User: An arginine on one loop of an Actinomycetes nucleotidyltransferase meets several residues of my antibody Fv. What does the interface look like?

Target: MPQIIDAPVDVELTSDGDPRAFVWNRFEHTVIGQPQAVFKRTRWWENAGSPTRIDTELWRLDASRGGEEQRRYDLRRGADGTWTLALDWG

Starting Fv: VH: EVQLVQSGAEVKKPGSSVKVSCKASGGTFSRDAISWVRQAPGQGLEWMGGINLNLGRTNYAQKFQGRVTITADESTSTAYMELSSLRSEDTAVYYCARLDVLSEIPEYSWGQGTLVTVSS VL: NFMLTQPHSVSESPGKTVTISCTRSSGSILLIVIYWYQQRPGSAPTTVIYRDDQRPSGVPDRFSGSIDSSSNSASLTISGLKTEDEADYYCQSRDISRFVTVFGGGTKLTVL

Advisor: That arginine, R26, forms a salt bridge with light-chain D52 and hydrogen bonds with the backbone of CDR-L1. On the target's strands, E12 and E28 pair with light-chain R94, while the heavy chain reaches R20, T30 and the loop around G67.

All structures and binding outcomes here are computational estimates, and none has been measured. Numbering runs sequentially along each chain, and residues without a chain label are the target's.

User: What happens with light-chain I to M at position 29, R to L at 51, R to H at 94 and F to Y at 99?

Advisor: In that order, the original residues graze R26, lie against R26 and F27, form salt bridges with E12 and E28, and touch E12. Predicted binding is far weaker, so the start remains the incumbent, the best design so far. The candidate cannot be placed reliably. Losing the salt bridges is a plausible cause, but no mutation is isolated.

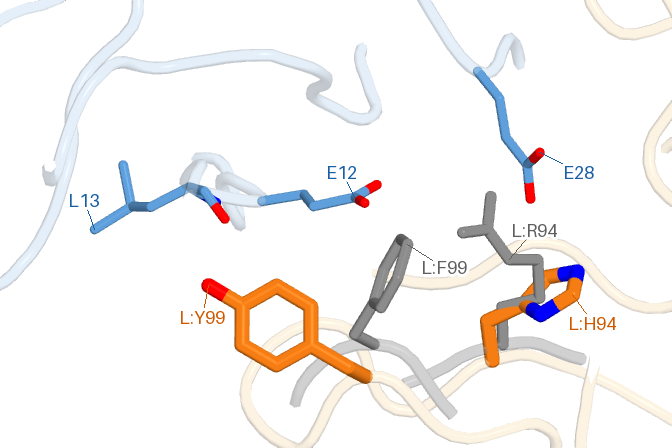
Light-chain F to Y at 99 and R to H at 94 are overlaid on the earlier pose, with old side chains gray, new ones orange, and target E12, L13 and E28 blue. In every panel, a dashed line is a polar contact in that particular model; the description keeps to bonds found in a majority of the models.

User: And heavy-chain R to F at position 57?

Advisor: The arginine makes a salt bridge with E12 and a hydrogen bond to the L13 backbone. Predicted binding is about the same, and the incumbent stays. The phenylalanine rests against R20, perhaps offsetting the lost polar contacts, while light-chain I96 loses touch with F22.

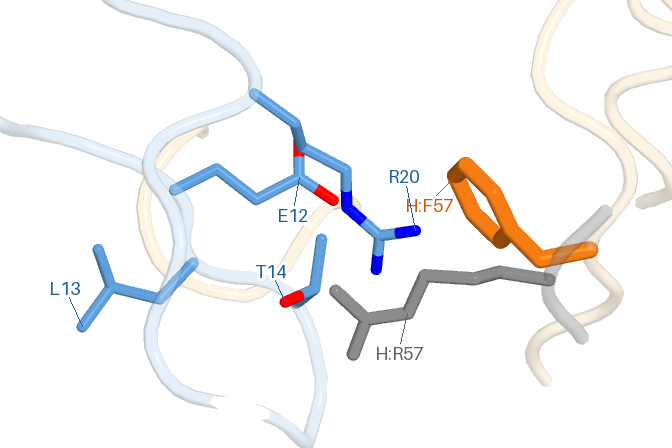
Heavy-chain R to F at 57 appears with E12, L13, T14 and R20.

User: What about light-chain L to G at position 30, V to L at 33, I to L at 96 and V to I at 100?

Advisor: Light-chain L30 and V33 contact R26, light-chain I96 covers D10, E12 and A21 through V23, and light-chain V100 has no consistent partner. This candidate is less likely to bind, by the model, and is dropped. With no dependable structure, contacts cannot say which mutation is responsible.

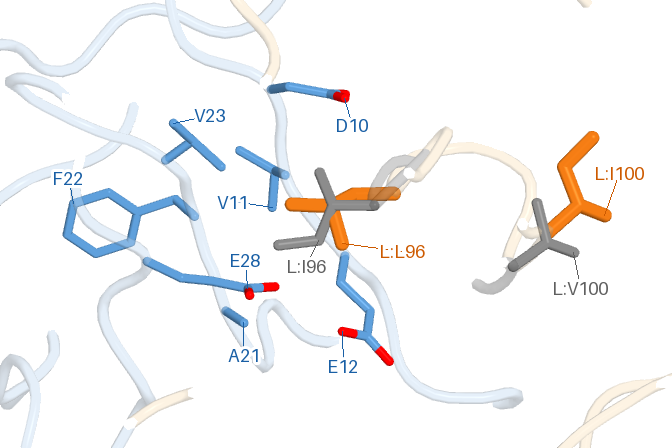
Light-chain I to L at 96 and V to I at 100 are shown with D10, E12, V23 and E28.

User: How does light-chain L to E at position 30 fare?

Advisor: The leucine hydrogen-bonds to R26 through its backbone. The candidate is roughly level by the score and is not kept. Glutamate makes the same bond, which probably explains the tolerance: a backbone contact needs no particular side-chain charge.

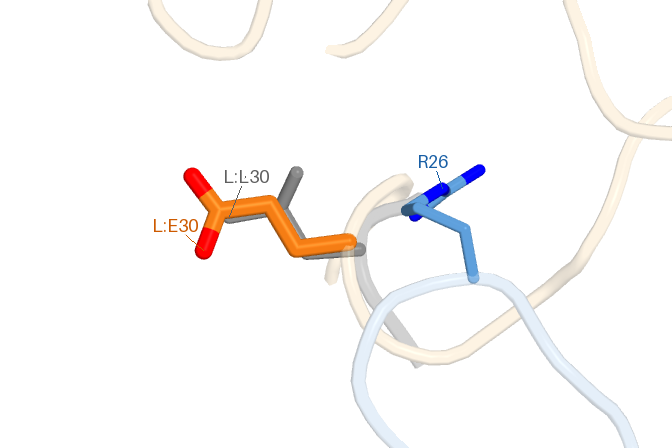
Light-chain L to E at 30 is drawn with R26.

User: Suppose the light chain takes I to L at position 96 and F to S at 99.

Advisor: The isoleucine lies across D10, E12 and A21 through V23, and the phenylalanine leans on E12. Predicted binding is far stronger, making this the incumbent. Leucine keeps most of that patch, and serine adds a hydrogen bond to E12. Light-chain V33 also reaches V23, and heavy-chain R57 settles against the similarly charged R20. A hydroxyl likely suits the E12 carboxylate better than a phenyl ring does, although the credit belongs to the pair.

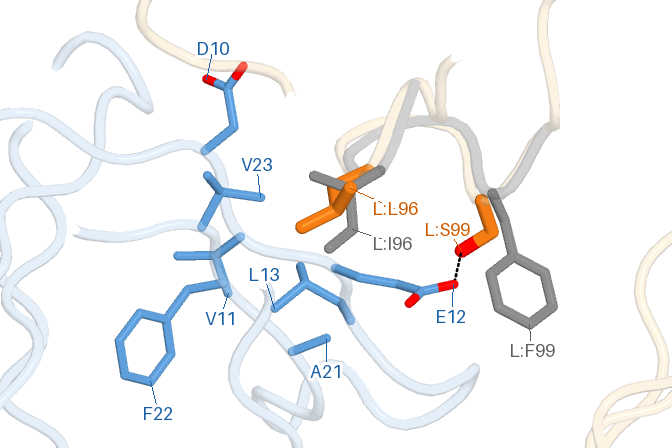
Light-chain I to L at 96 and F to S at 99 appear with D10 through L13 and A21 through V23.

User: What does light-chain L to D at position 31 do?

Advisor: That leucine sits against D10. The mutation is predicted to weaken binding greatly and is discarded. The Fv docks differently, leaving the aspartate without a stable contact. Repulsion from the acidic D10 is a reasonable inference.

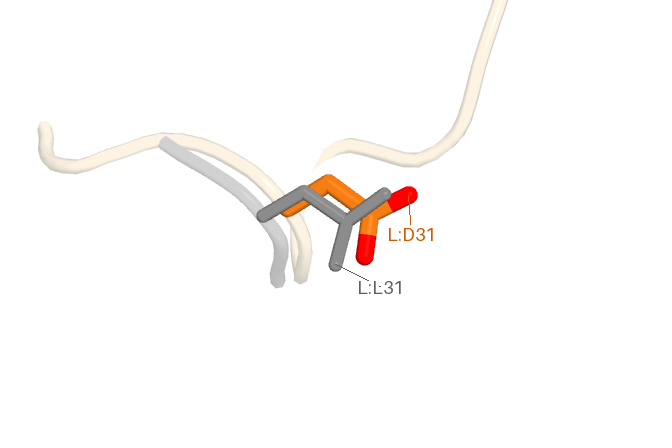
Light-chain L to D at 31 is shown with the old binder overlaid on the new pose.

User: And light-chain R to V at position 51?

Advisor: The arginine lies along R26 and F27. This candidate is far inferior by the score, so the incumbent holds. No trustworthy pose emerges, but a short, branched valine probably cannot reach the surface that the long arginine covers.

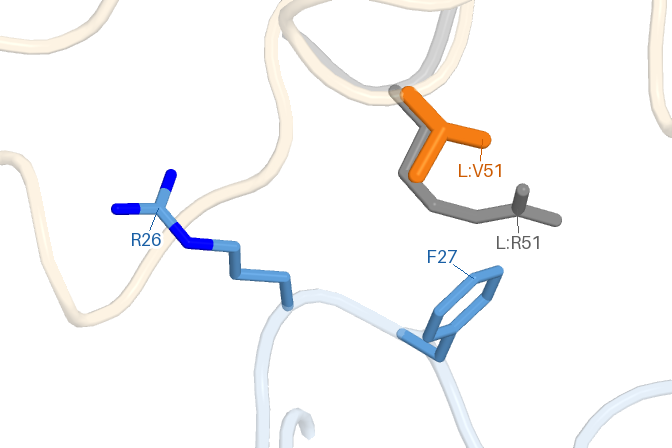
Light-chain R to V at 51 is pictured with R26 and F27.

User: What if heavy-chain L to F at position 55, R to Q at 57 and L to F at 102 join light-chain R to K at 51?

Advisor: Heavy-chain L55 and R57 touch R20, heavy-chain L102 meets T30 and the G67 backbone, and light-chain R51 contacts R26 and F27. Predicted binding is essentially unchanged, and the set is not adopted. Heavy-chain F55 adds T30 and V31, heavy-chain F102 adds I32 and S64, and the glutamine touches T14 and hydrogen-bonds to S15. The lysine retains only F27. Gains and losses may cancel.

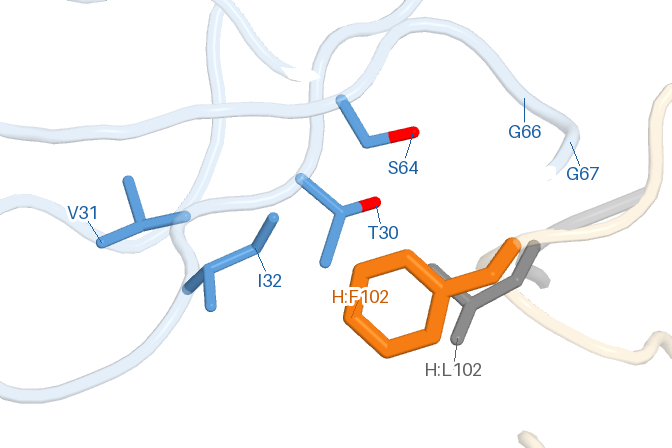
Heavy-chain L to F at 102 appears with T30, I32, S64 and G67.

User: How about heavy-chain L to H at position 55?

Advisor: The leucine rests on R20. This candidate is more likely to bind, by the model, and becomes the incumbent. Histidine also rests on R20, and the positive charge of heavy-chain R57 no longer sits close to it. That relief may help, as may a polar ring beside the target's arginine.

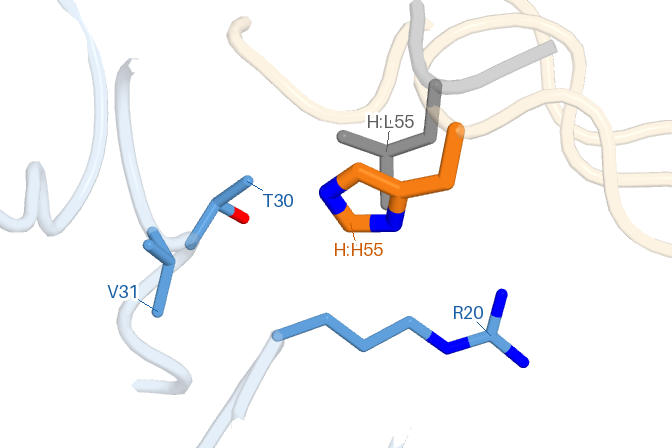
Heavy-chain L to H at 55 is drawn with R20, T30 and V31.

User: What does light-chain L to G at position 30 do alone?

Advisor: The leucine's backbone bonds to R26. Predicted binding is weaker, so leucine stays. The bond survives with glycine, so the contacts do not explain the loss. Glycine may make the loop too flexible.

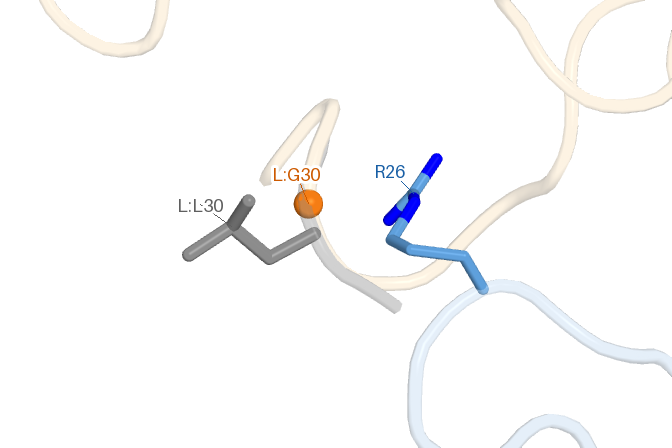
Light-chain L to G at 30 is shown with R26.

User: And light-chain L to E at position 30 on this incumbent?

Advisor: The starting contact is again the backbone bond to R26. The candidate is about equally likely to bind, by the model, and is set aside. The bond persists, while heavy-chain R57 stops resting on R20 and brings its charge near it. Glutamate forms no salt bridge with R26, which may be why it adds nothing.

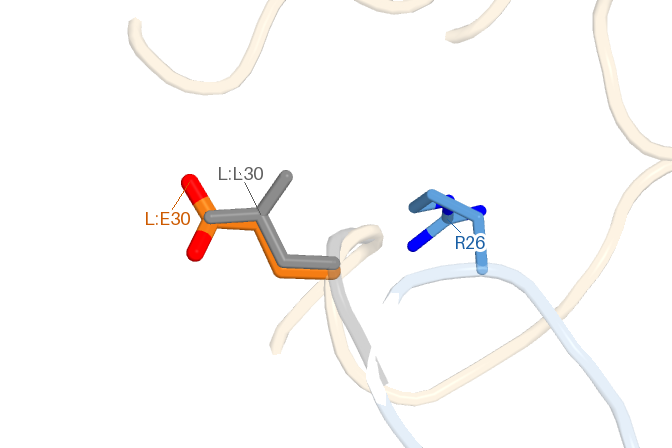
Light-chain L to E at 30 appears beside R26.

User: Consider heavy-chain R to T at position 57, with light-chain I to V at 32, L to I at 96 and S to F at 99.

Advisor: Heavy-chain R57 contacts S15 and R20, and the backbone of light-chain I32 bonds to R26. Light-chain L96 covers D10, E12 and A21 through V23, and light-chain S99 hydrogen-bonds to E12. Together the mutations are predicted to weaken binding sharply, and none is kept. Threonine bonds to R20 and valine preserves the R26 bond, but isoleucine loses A21 and F22, and phenylalanine cannot hydrogen-bond to E12. Undoing the earlier pair is the likeliest cause.

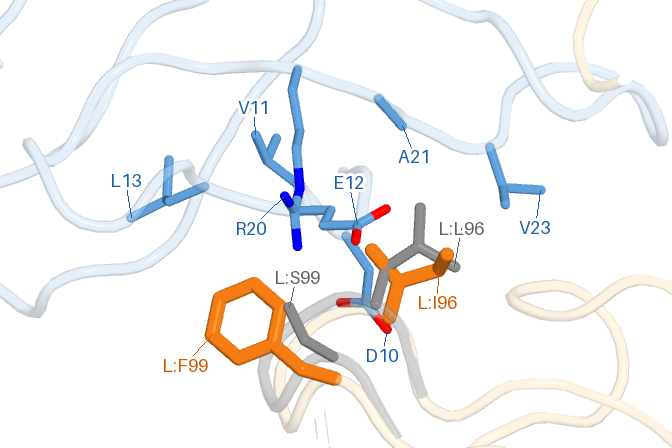
Light-chain L to I at 96 and S to F at 99 are pictured with D10, E12, A21 and V23.

User: What about heavy-chain E to G at position 104 with light-chain L to I at 30?

Advisor: The glutamate touches G67, and the leucine has its backbone bond to R26. Predicted binding is much weaker, leaving the incumbent in place. The complex is too uncertain to read. Glycine could loosen CDR-H3, or isoleucine's branching near the backbone could distort CDR-L1.

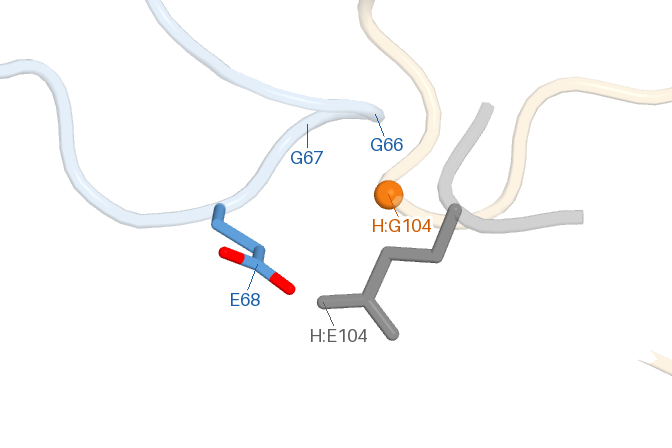
Heavy-chain E to G at 104 is drawn with G66, G67 and E68.

User: How does light-chain D to E at position 52 compare?

Advisor: The aspartate forms a salt bridge with R26. Glutamate is inferior by the score and is not retained. It keeps the bridge, while heavy-chain E104 gains G66 and the charge of heavy-chain R57 approaches R20. That repulsion, or a poorer fit of the longer acid, might account for the decline.

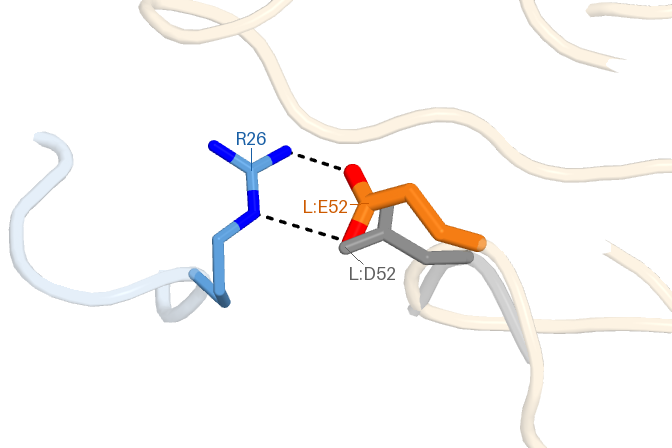
Light-chain D to E at 52 is shown with R26.

User: And light-chain L to I at position 30 with L to R at 96?

Advisor: The first leucine bonds to R26 by its backbone, and the second spans D10, E12 and A21 through V23. By the model, this candidate is far less likely to bind, so both leucines remain. No convincing arrangement is found. Arginine may fit the partly hydrophobic patch poorly despite the nearby acids, though the isoleucine could also be responsible.

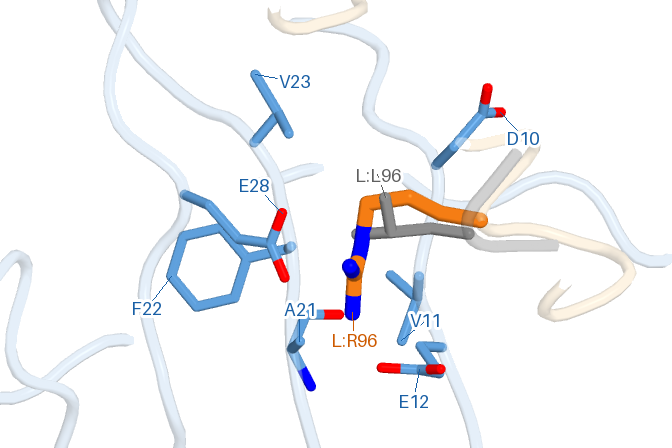
Light-chain L to R at 96 is overlaid on the earlier pose with D10, E12, F22 and V23.

User: What follows from heavy-chain N to F at position 59, plus light-chain I to L at 32, V to T at 33 and S to R at 99?

Advisor: In order, the old residues brush R20, bond to R26 through the backbone, touch V23 and R26, and hydrogen-bond to E12. The combination is far inferior by the score, and the incumbent stands. Its placement is unreliable, so the loss cannot be traced to any one mutation.

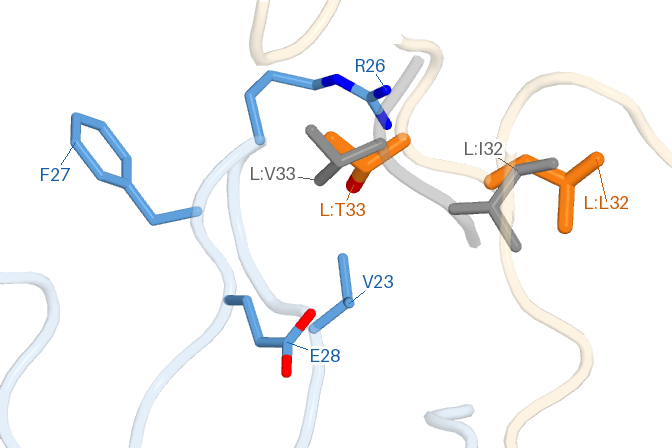
Light-chain V to T at 33 and I to L at 32 are overlaid on the earlier pose with V23, R26, F27 and E28.

User: What about heavy-chain N to Y at position 54 and R to F at 57, with light-chain L to Q at 30 and S to R at 99?

Advisor: Heavy-chain N54 skims T30, and heavy-chain R57 contacts S15 and R20. Light-chain L30 and S99 hydrogen-bond to R26 and E12, respectively. This set is predicted to strengthen binding and becomes the incumbent.

Tyrosine covers T30 and I32, phenylalanine lies against R20, and glutamine keeps the R26 bond. The new arginine touches E12 and bonds to the L13 backbone, despite nearing the positive R20. Heavy-chain H55 gains a hydrogen bond to the V31 backbone. The added packing and backbone bonds plausibly contribute, but no single mutation can take the credit.

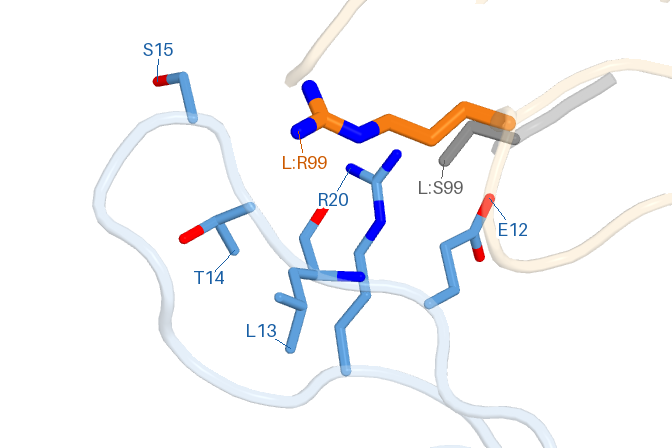
Light-chain S to R at 99 appears with E12, L13 and R20.

User: Which design is best overall?

Advisor: The current incumbent, whose predicted binding is far stronger than the start's. It carries heavy-chain Y54, H55 and F57, and light-chain Q30, L96 and R99.

Its sequence: VH: EVQLVQSGAEVKKPGSSVKVSCKASGGTFSRDAISWVRQAPGQGLEWMGGINLYHGFTNYAQKFQGRVTITADESTSTAYMELSSLRSEDTAVYYCARLDVLSEIPEYSWGQGTLVTVSS VL: NFMLTQPHSVSESPGKTVTISCTRSSGSIQLIVIYWYQQRPGSAPTTVIYRDDQRPSGVPDRFSGSIDSSSNSASLTISGLKTEDEADYYCQSRDLSRRVTVFGGGTKLTVL

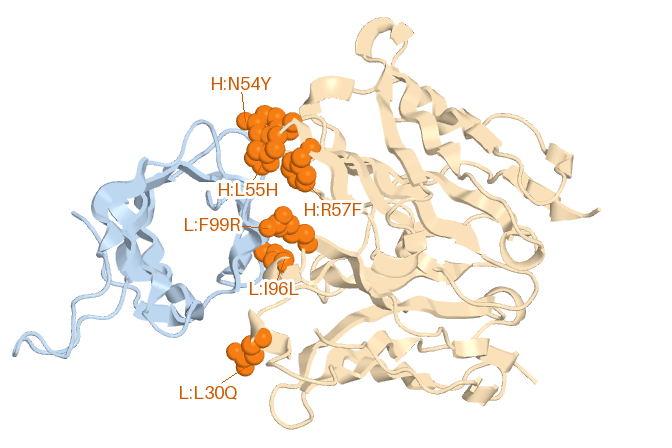
The whole final complex shows the target in pale blue and the binder in pale orange, with side chains that differ from the start as orange spheres.

User: So what does this target want from a binder?

Advisor: Around R26 and F27, the predictions favor a long side chain such as arginine at light-chain 51, and aspartate over glutamate at light-chain 52. Light-chain 30 binds through its backbone and accepts leucine, glutamate or, in combination, glutamine.

Along the strands, they favor leucine at light-chain 96 and a hydrogen-bond donor at light-chain 99, with light-chain R94 pairing with E12 and E28, although that evidence comes from grouped mutations. They also favor histidine at heavy-chain 55 beside R20, joined in the best design by aromatic rings at heavy-chain 54 and 57, while heavy-chain L102 and E104 hold the G67 loop.

The predictions argue against aspartate at light-chain 31 near D10, valine at light-chain 51 and glycine at light-chain 30. Less certainly, they discourage arginine at light-chain 96 and glycine at heavy-chain 104.